Changing a nanobody against human Protocadherin-16

The target is a cadherin domain of human Protocadherin-16, a cell adhesion protein. The site is a patch of strands and neighboring loops, mixing polar and hydrophobic side chains.

Target sequence: LAPAFHFQVPEGARRGHSLGHVQATDEDGGADGLVLYSLATSSPYFGINQTTGALYLRVDSRAPGSGTATSGGGGRTRREAPRELRLEVIARGPLPGSRSATVPVTVDITHTALGLAPDL

Starting nanobody: QLQLVESGGGLVQPGGSLRLSCEASGFTVSNYNMGWYRQAPGKQRELVAYITKDGSTLYADSVKGRFTISRDNAKNTVYLQMNSLRPEDTAIYYCAKVDIDEYYEHTYYWGKGTPVTVSS

The predicted pose of the binder on its target:
Amino acid sequence: LAPAFHFQVPEGARRGHSLGHVQATDEDGGADGLVLYSLATSSPYFGINQTTGALYLRVDSRAPGSGTATSGGGGRTRREAPRELRLEVIARGPLPGSRSATVPVTVDITHTALGLAPDL
Amino acid sequence: QLQLVESGGGLVQPGGSLRLSCEASGFTVSNYNMGWYRQAPGKQRELVAYITKDGSTLYADSVKGRFTISRDNAKNTVYLQMNSLRPEDTAIYYCAKVDIDEYYEHTYYWGKGTPVTVSS
Repeated sequence: LAPAFHFQVPEGARRGHSLGHVQATDEDGGADGLVLYSLATSSPYFGINQTTGALYLRVDSRAPGSGTATSGGGGRTRREAPRELRLEVIARGPLPGSRSATVPVTVDITHTALGLAPDL
Repeated sequence: QLQLVESGGGLVQPGGSLRLSCEASGFTVSNYNMGWYRQAPGKQRELVAYITKDGSTLYADSVKGRFTISRDNAKNTVYLQMNSLRPEDTAIYYCAKVDIDEYYEHTYYWGKGTPVTVSS
């Protein structure tokens, strides 16, 4: 019953690109409906805007193989395996003792390569 | 030693304006998320306005368009401009420093509050 969010990283998206918004319900945010968002665990690839719930890239995305020159010669039909990253977003009311909720988020990265975190 | 000192409260007629100030010492306000909260007698404390360290703001619906949070980093002070005051805005107003743990815990440090009475 808890909402789950699914986003996709477009090819060529740059650092700061918004993938979309996470939105918690009133049950997640407390009596006044106001919610502050954070990631349950720091991510090298994604950040979240605390007040809007916008999930954004912290790194540029690239076409698969863009960091390694590959002149692959496979001419066969291939199934492309799904690749995804899972995140947990915490939605919490703005008061001490407010309930929090974990909002699961899945980000499809099947058609892209994400760079290393810029702070490394 | 951390300290938040609110001032600027008082008695005002409906439709009037007040500007609250929250002078901080022991830390730099621009390095933290800051908020104005209020508590009326017999009610729970509620968020009024919130400013993140990167300058994003969030307002309770009941005050949108009437209240503005801002900060002056040179004076290490956070303000709440309150316009078009209504009797339901009567409360003790508290400034808060809000620190967000990477493990999604929020730590609040409160000022002592400044009372606001809006009376016809």

Numbering runs sequentially along each chain, without an antibody scheme. All structures and outcomes here come from computational prediction, not from an assay.

At the start, the binder's framework residues Y37, L47 and W110, with Y108 of CDR3, gather around the target's P94–L95–P96 loop. Binder N33 and Y50 hydrogen-bond to target Q50, while binder Y104 and H106 lie against the strands.

The first variant, Y108M, is predicted to be harmful. The tyrosine rests against the target's P94–P96 loop and hydrogen-bonds to the P94 backbone; with methionine, the model cannot place the binder reliably. A flexible chain may be a poor substitute for a flat ring here.

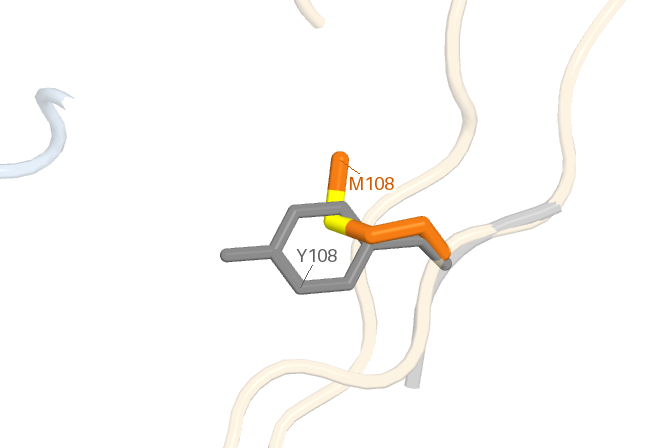
Y108M, with the old binder overlaid on the new pose, the old side chain gray and the new orange; target residues, blue in close-ups, are too distant to draw. These views use one predicted model apiece and draw its polar contacts as dashes; only those that persist from model to model count as bonds in the text.

H106R, in CDR3, leaves predicted binding about the same. Histidine touches target L36 and R92. Arginine keeps L36 and hydrogen-bonds to target Q50, but binder N33 loses its own bond there, perhaps an even trade.

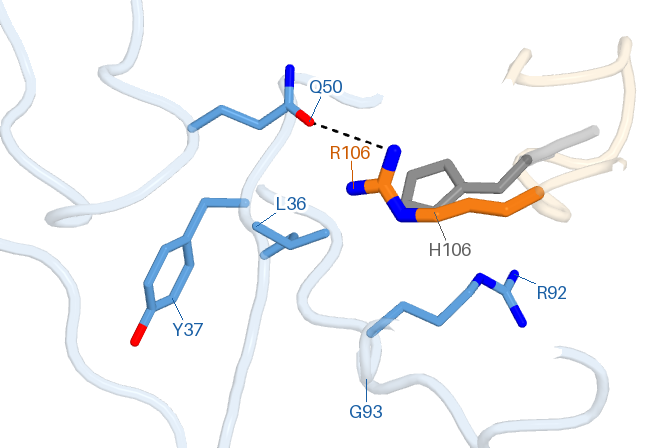
H106R with target L36, Q50 and R92.

With I100H, also in CDR3, the predicted effect is neutral. Isoleucine only grazes target Q50, and the variant's placement is too uncertain to interpret.

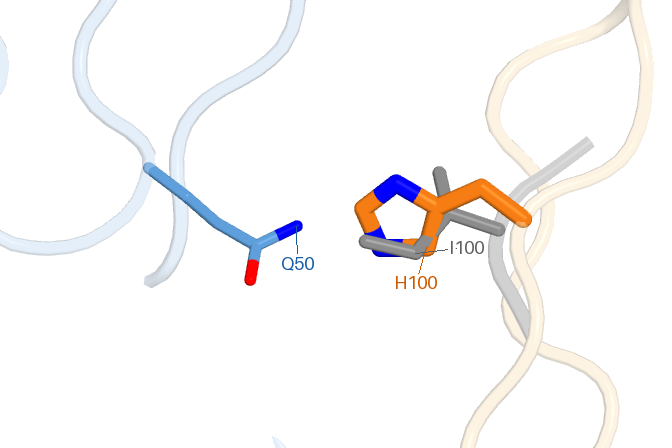
I100H with target Q50.

Combining D99I, Y104F and H106R lowers predicted affinity. Beforehand, D99 has no lasting contact, while Y104 covers target A40 and I90 and bonds through its backbone to R92. No dependable arrangement emerges afterward, and no single change can be blamed. The starting design remains the running best.

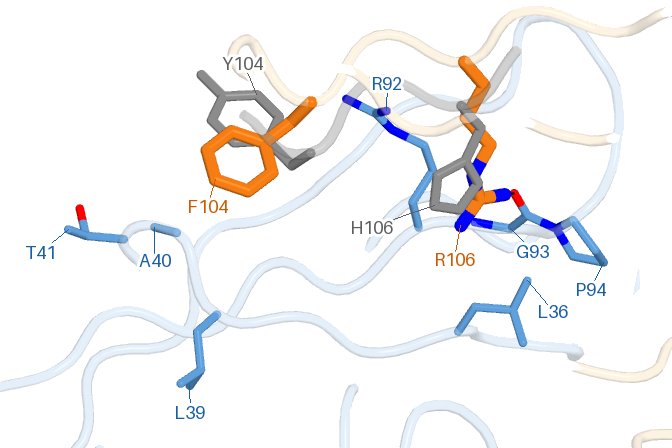
Y104F and H106R with target L36, A40 and R92.

T52S, in CDR2, is predicted to be helpful and becomes the running best. Both threonine and serine merely brush target Q50, but binder Y50 now leans on target T51, and binder S56 hydrogen-bonds to it. Removing a methyl group may let these neighbors settle closer.

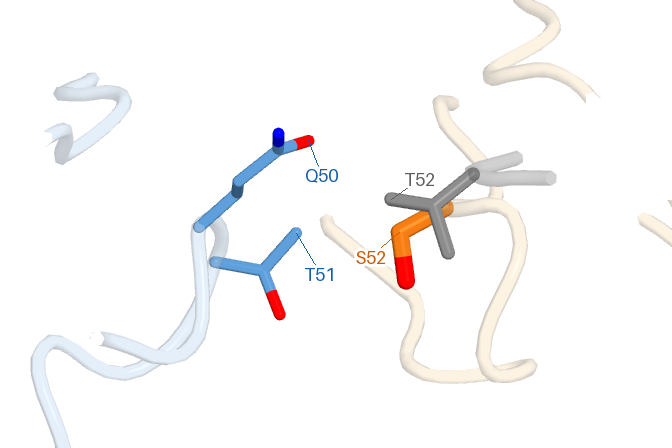
T52S with target Q50 and T51.

Together, I100V, Y104G and H106Y give stronger predicted binding, and all three are carried forward. Valine stays peripheral, and glycine gives up the ring's close fit against target A40 and I90. Y106 keeps histidine's contacts with target L36 and R92 and adds a hydrogen bond to Q50, while binder L47 picks up target L34. The new tyrosine plausibly contributes, but the credit belongs to the set.

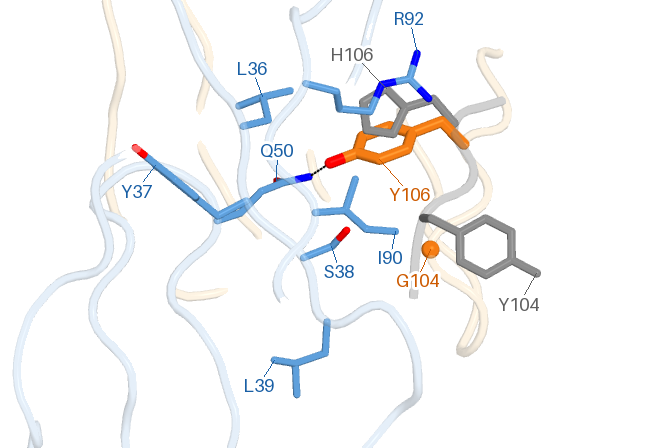
Y104G and H106Y with target L36, Q50, I90 and R92.

Y108F is predicted to be harmless, but brings no gain and is not kept. Lacking the hydroxyl, the ring loses its bond and contact with target P94 yet stays on L95 and P96. Elsewhere, binder Y106 loses target L36 and Q50, while binder E105 forms a salt bridge with target R92. Set beside Y108M, this suggests that the ring matters more than its hydroxyl.

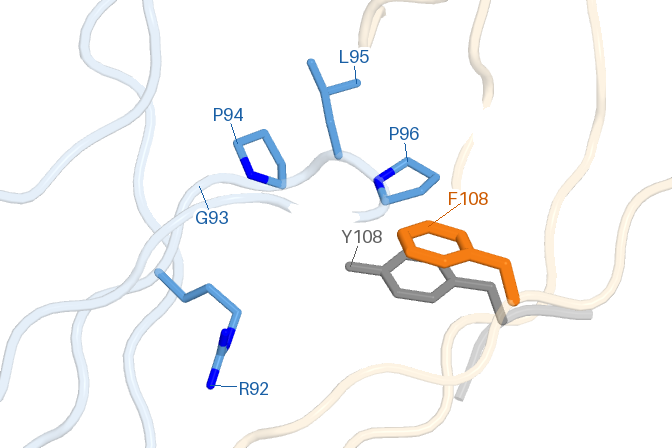
Y108F with target R92, P94, L95 and P96.

For Y32N, D99A and Y108F together, predicted affinity is about level, so the running best stands. Positions 32 and 99 have no consistent target contact before or after. Phenylalanine again holds target L95 and P96, and the same salt bridge appears.

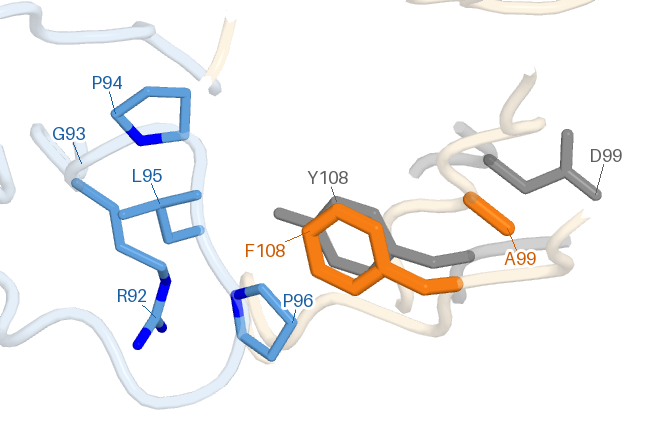
Y108F and D99A with target R92 and P94–P96.

T57A, in CDR2, makes the design less likely to bind, by the model. Either side chain only skims target T51, but binder L47 slips off target L34 and binder Y108 no longer packs against target P94. Threonine may help indirectly, by supporting the binder's local shape.

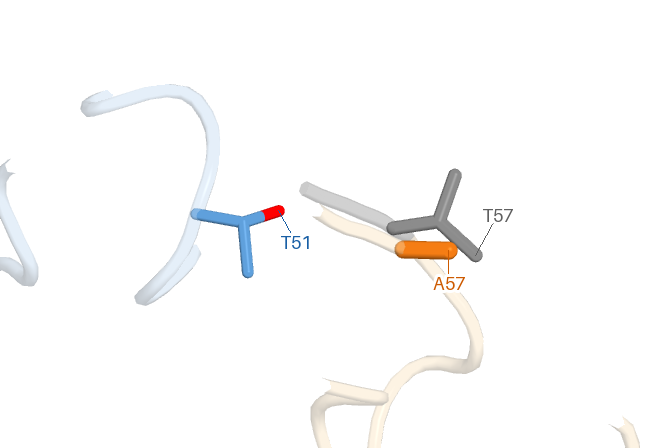
T57A with target T51.

The predicted effect of T107K, in CDR3, is negative. Neither residue steadily touches the target, and the gains elsewhere, including the salt bridge from binder E105 to target R92, do not explain the decline. Both T57 and T107 stay.

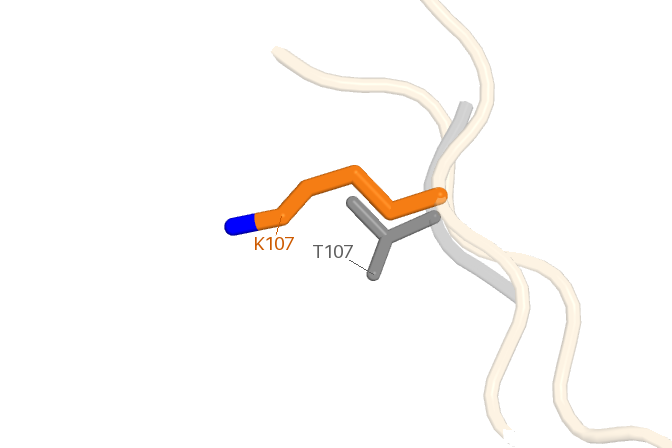
T107K, with no target residue near enough to draw.

G104N makes predicted binding slightly stronger and joins the running best. Where glycine hardly reaches the strands, asparagine hydrogen-bonds to target S38 and rests on I90. Binder Y108 also gains a bond to the backbone of target L95, though binder Y106 leaves target L36. A compact amide seems to suit a spot where a serine hydroxyl adjoins hydrophobic surface.

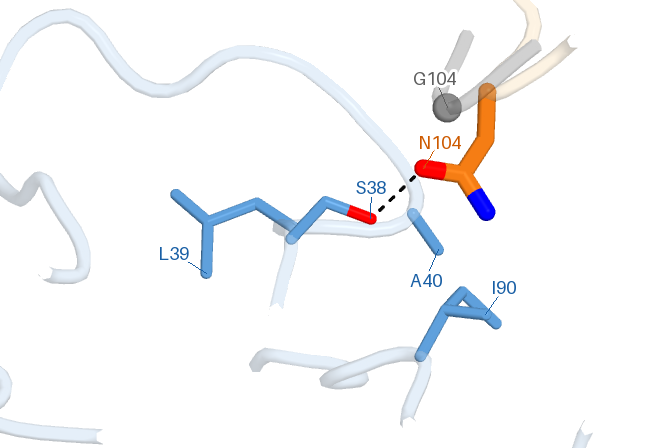
G104N with target S38, L39, A40 and I90.

With D54R, in CDR2, predicted affinity is far lower. Aspartate makes only glancing contact with target Y56, and the arginine variant has no reliable placement. Reversed charge or added bulk could be responsible, but the contacts do not say.

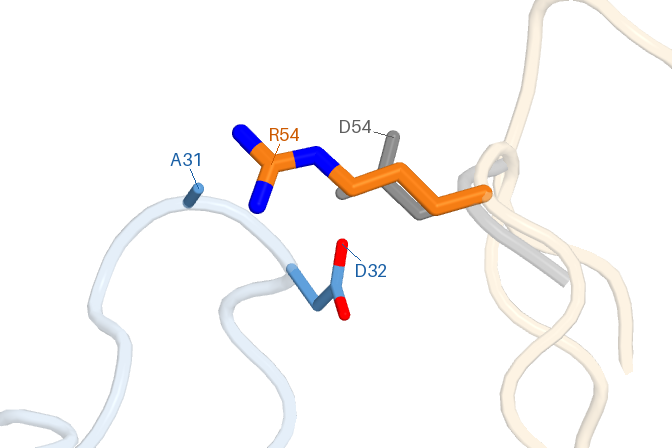
D54R with target A31 and D32, the old binder overlaid on the new pose.

N33Y, in CDR1, is predicted to be very harmful. In the running best, asparagine just reaches target Q50; with tyrosine, the model settles on no convincing complex. A large ring may crowd binder Y50 and Y106, which already bond to that glutamine.

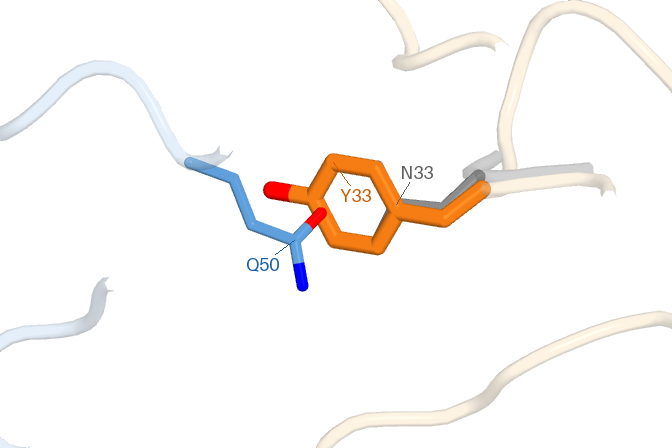
N33Y with target Q50.

Predicted binding is much weaker with Y106M. Methionine still lies against target R92 but cannot replace the hydroxyl's bond to Q50. Binder N104 also loses target S38 and I90, and binder D61 comes near the like-charged target D32. Binder N33 takes up a bond to Q50, apparently without compensating.

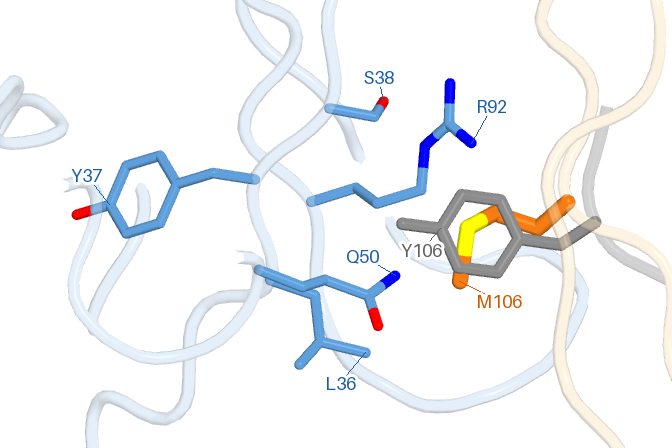
Y106M with target S38, Q50 and R92.

Y106L has a strongly negative predicted effect. Leucine touches target R92 and P94, but again this position's Q50 bond and binder N104's contacts disappear. Since histidine and arginine fare alike in the starting design, the likely problem is a purely nonpolar side chain on this partly polar surface.

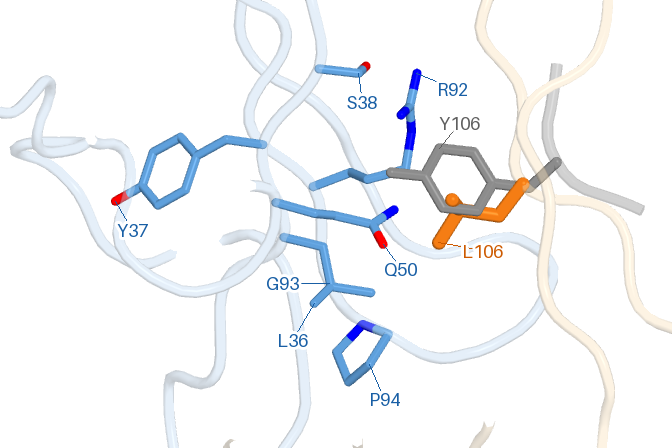
Y106L with target Q50, R92 and P94.

The variant carrying N33D, N104Y and Y106R is far less likely to bind, by the model. D33 and R106 both hydrogen-bond to target Q50, and Y104 spreads over target S38, L39, A40 and I90. However, binder Y50 loses its hold on Q50, and R106 puts positive charge beside target R92. Either could outweigh the gains, though arginine is tolerated here in the starting design and these changes are not separated.

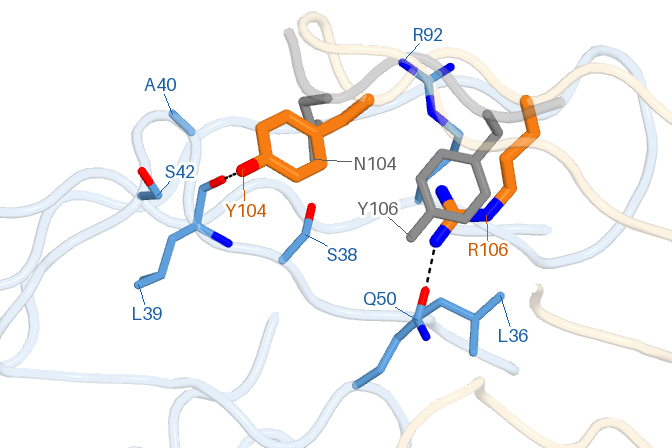
N104Y and Y106R with target S38, L39, A40, Q50 and R92.

The overall best is the design reached with G104N, which differs from the start by T52S, I100V, Y104N and H106Y. Its predicted binding is far stronger than the start's, and the model has moderate confidence in its interface.

Final nanobody: QLQLVESGGGLVQPGGSLRLSCEASGFTVSNYNMGWYRQAPGKQRELVAYISKDGSTLYADSVKGRFTISRDNAKNTVYLQMNSLRPEDTAIYYCAKVDVDEYNEYTYYWGKGTPVTVSS

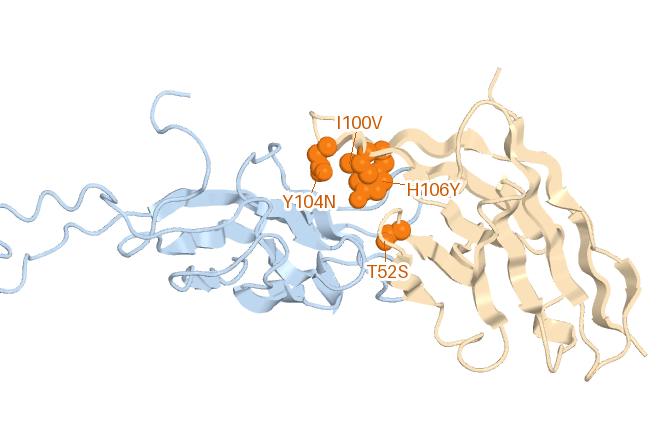
The final complex, with the target pale blue, the binder pale orange and side chains that differ from the start as orange spheres.

For this target, the predictions favor a binder that holds two areas. The target's P94–P96 loop takes hydrophobic and aromatic side chains from binder Y37, L47, W110 and position 108, where tyrosine or phenylalanine serves. The area around target Q50 favors side chains that both pack and hydrogen-bond, as binder Y50 and Y106 do. Beside them, binder S56 bonds to target N49 and T51, and binder L58 covers target L34 and T51. Serine is preferred to threonine at binder position 52, and asparagine slightly to glycine at 104.

The predictions disfavor methionine at binder position 108, methionine or leucine at 106, tyrosine at 33 and arginine at 54. They also favor keeping binder T57 and T107 over alanine and lysine respectively, even though those threonines make little or no contact with the target.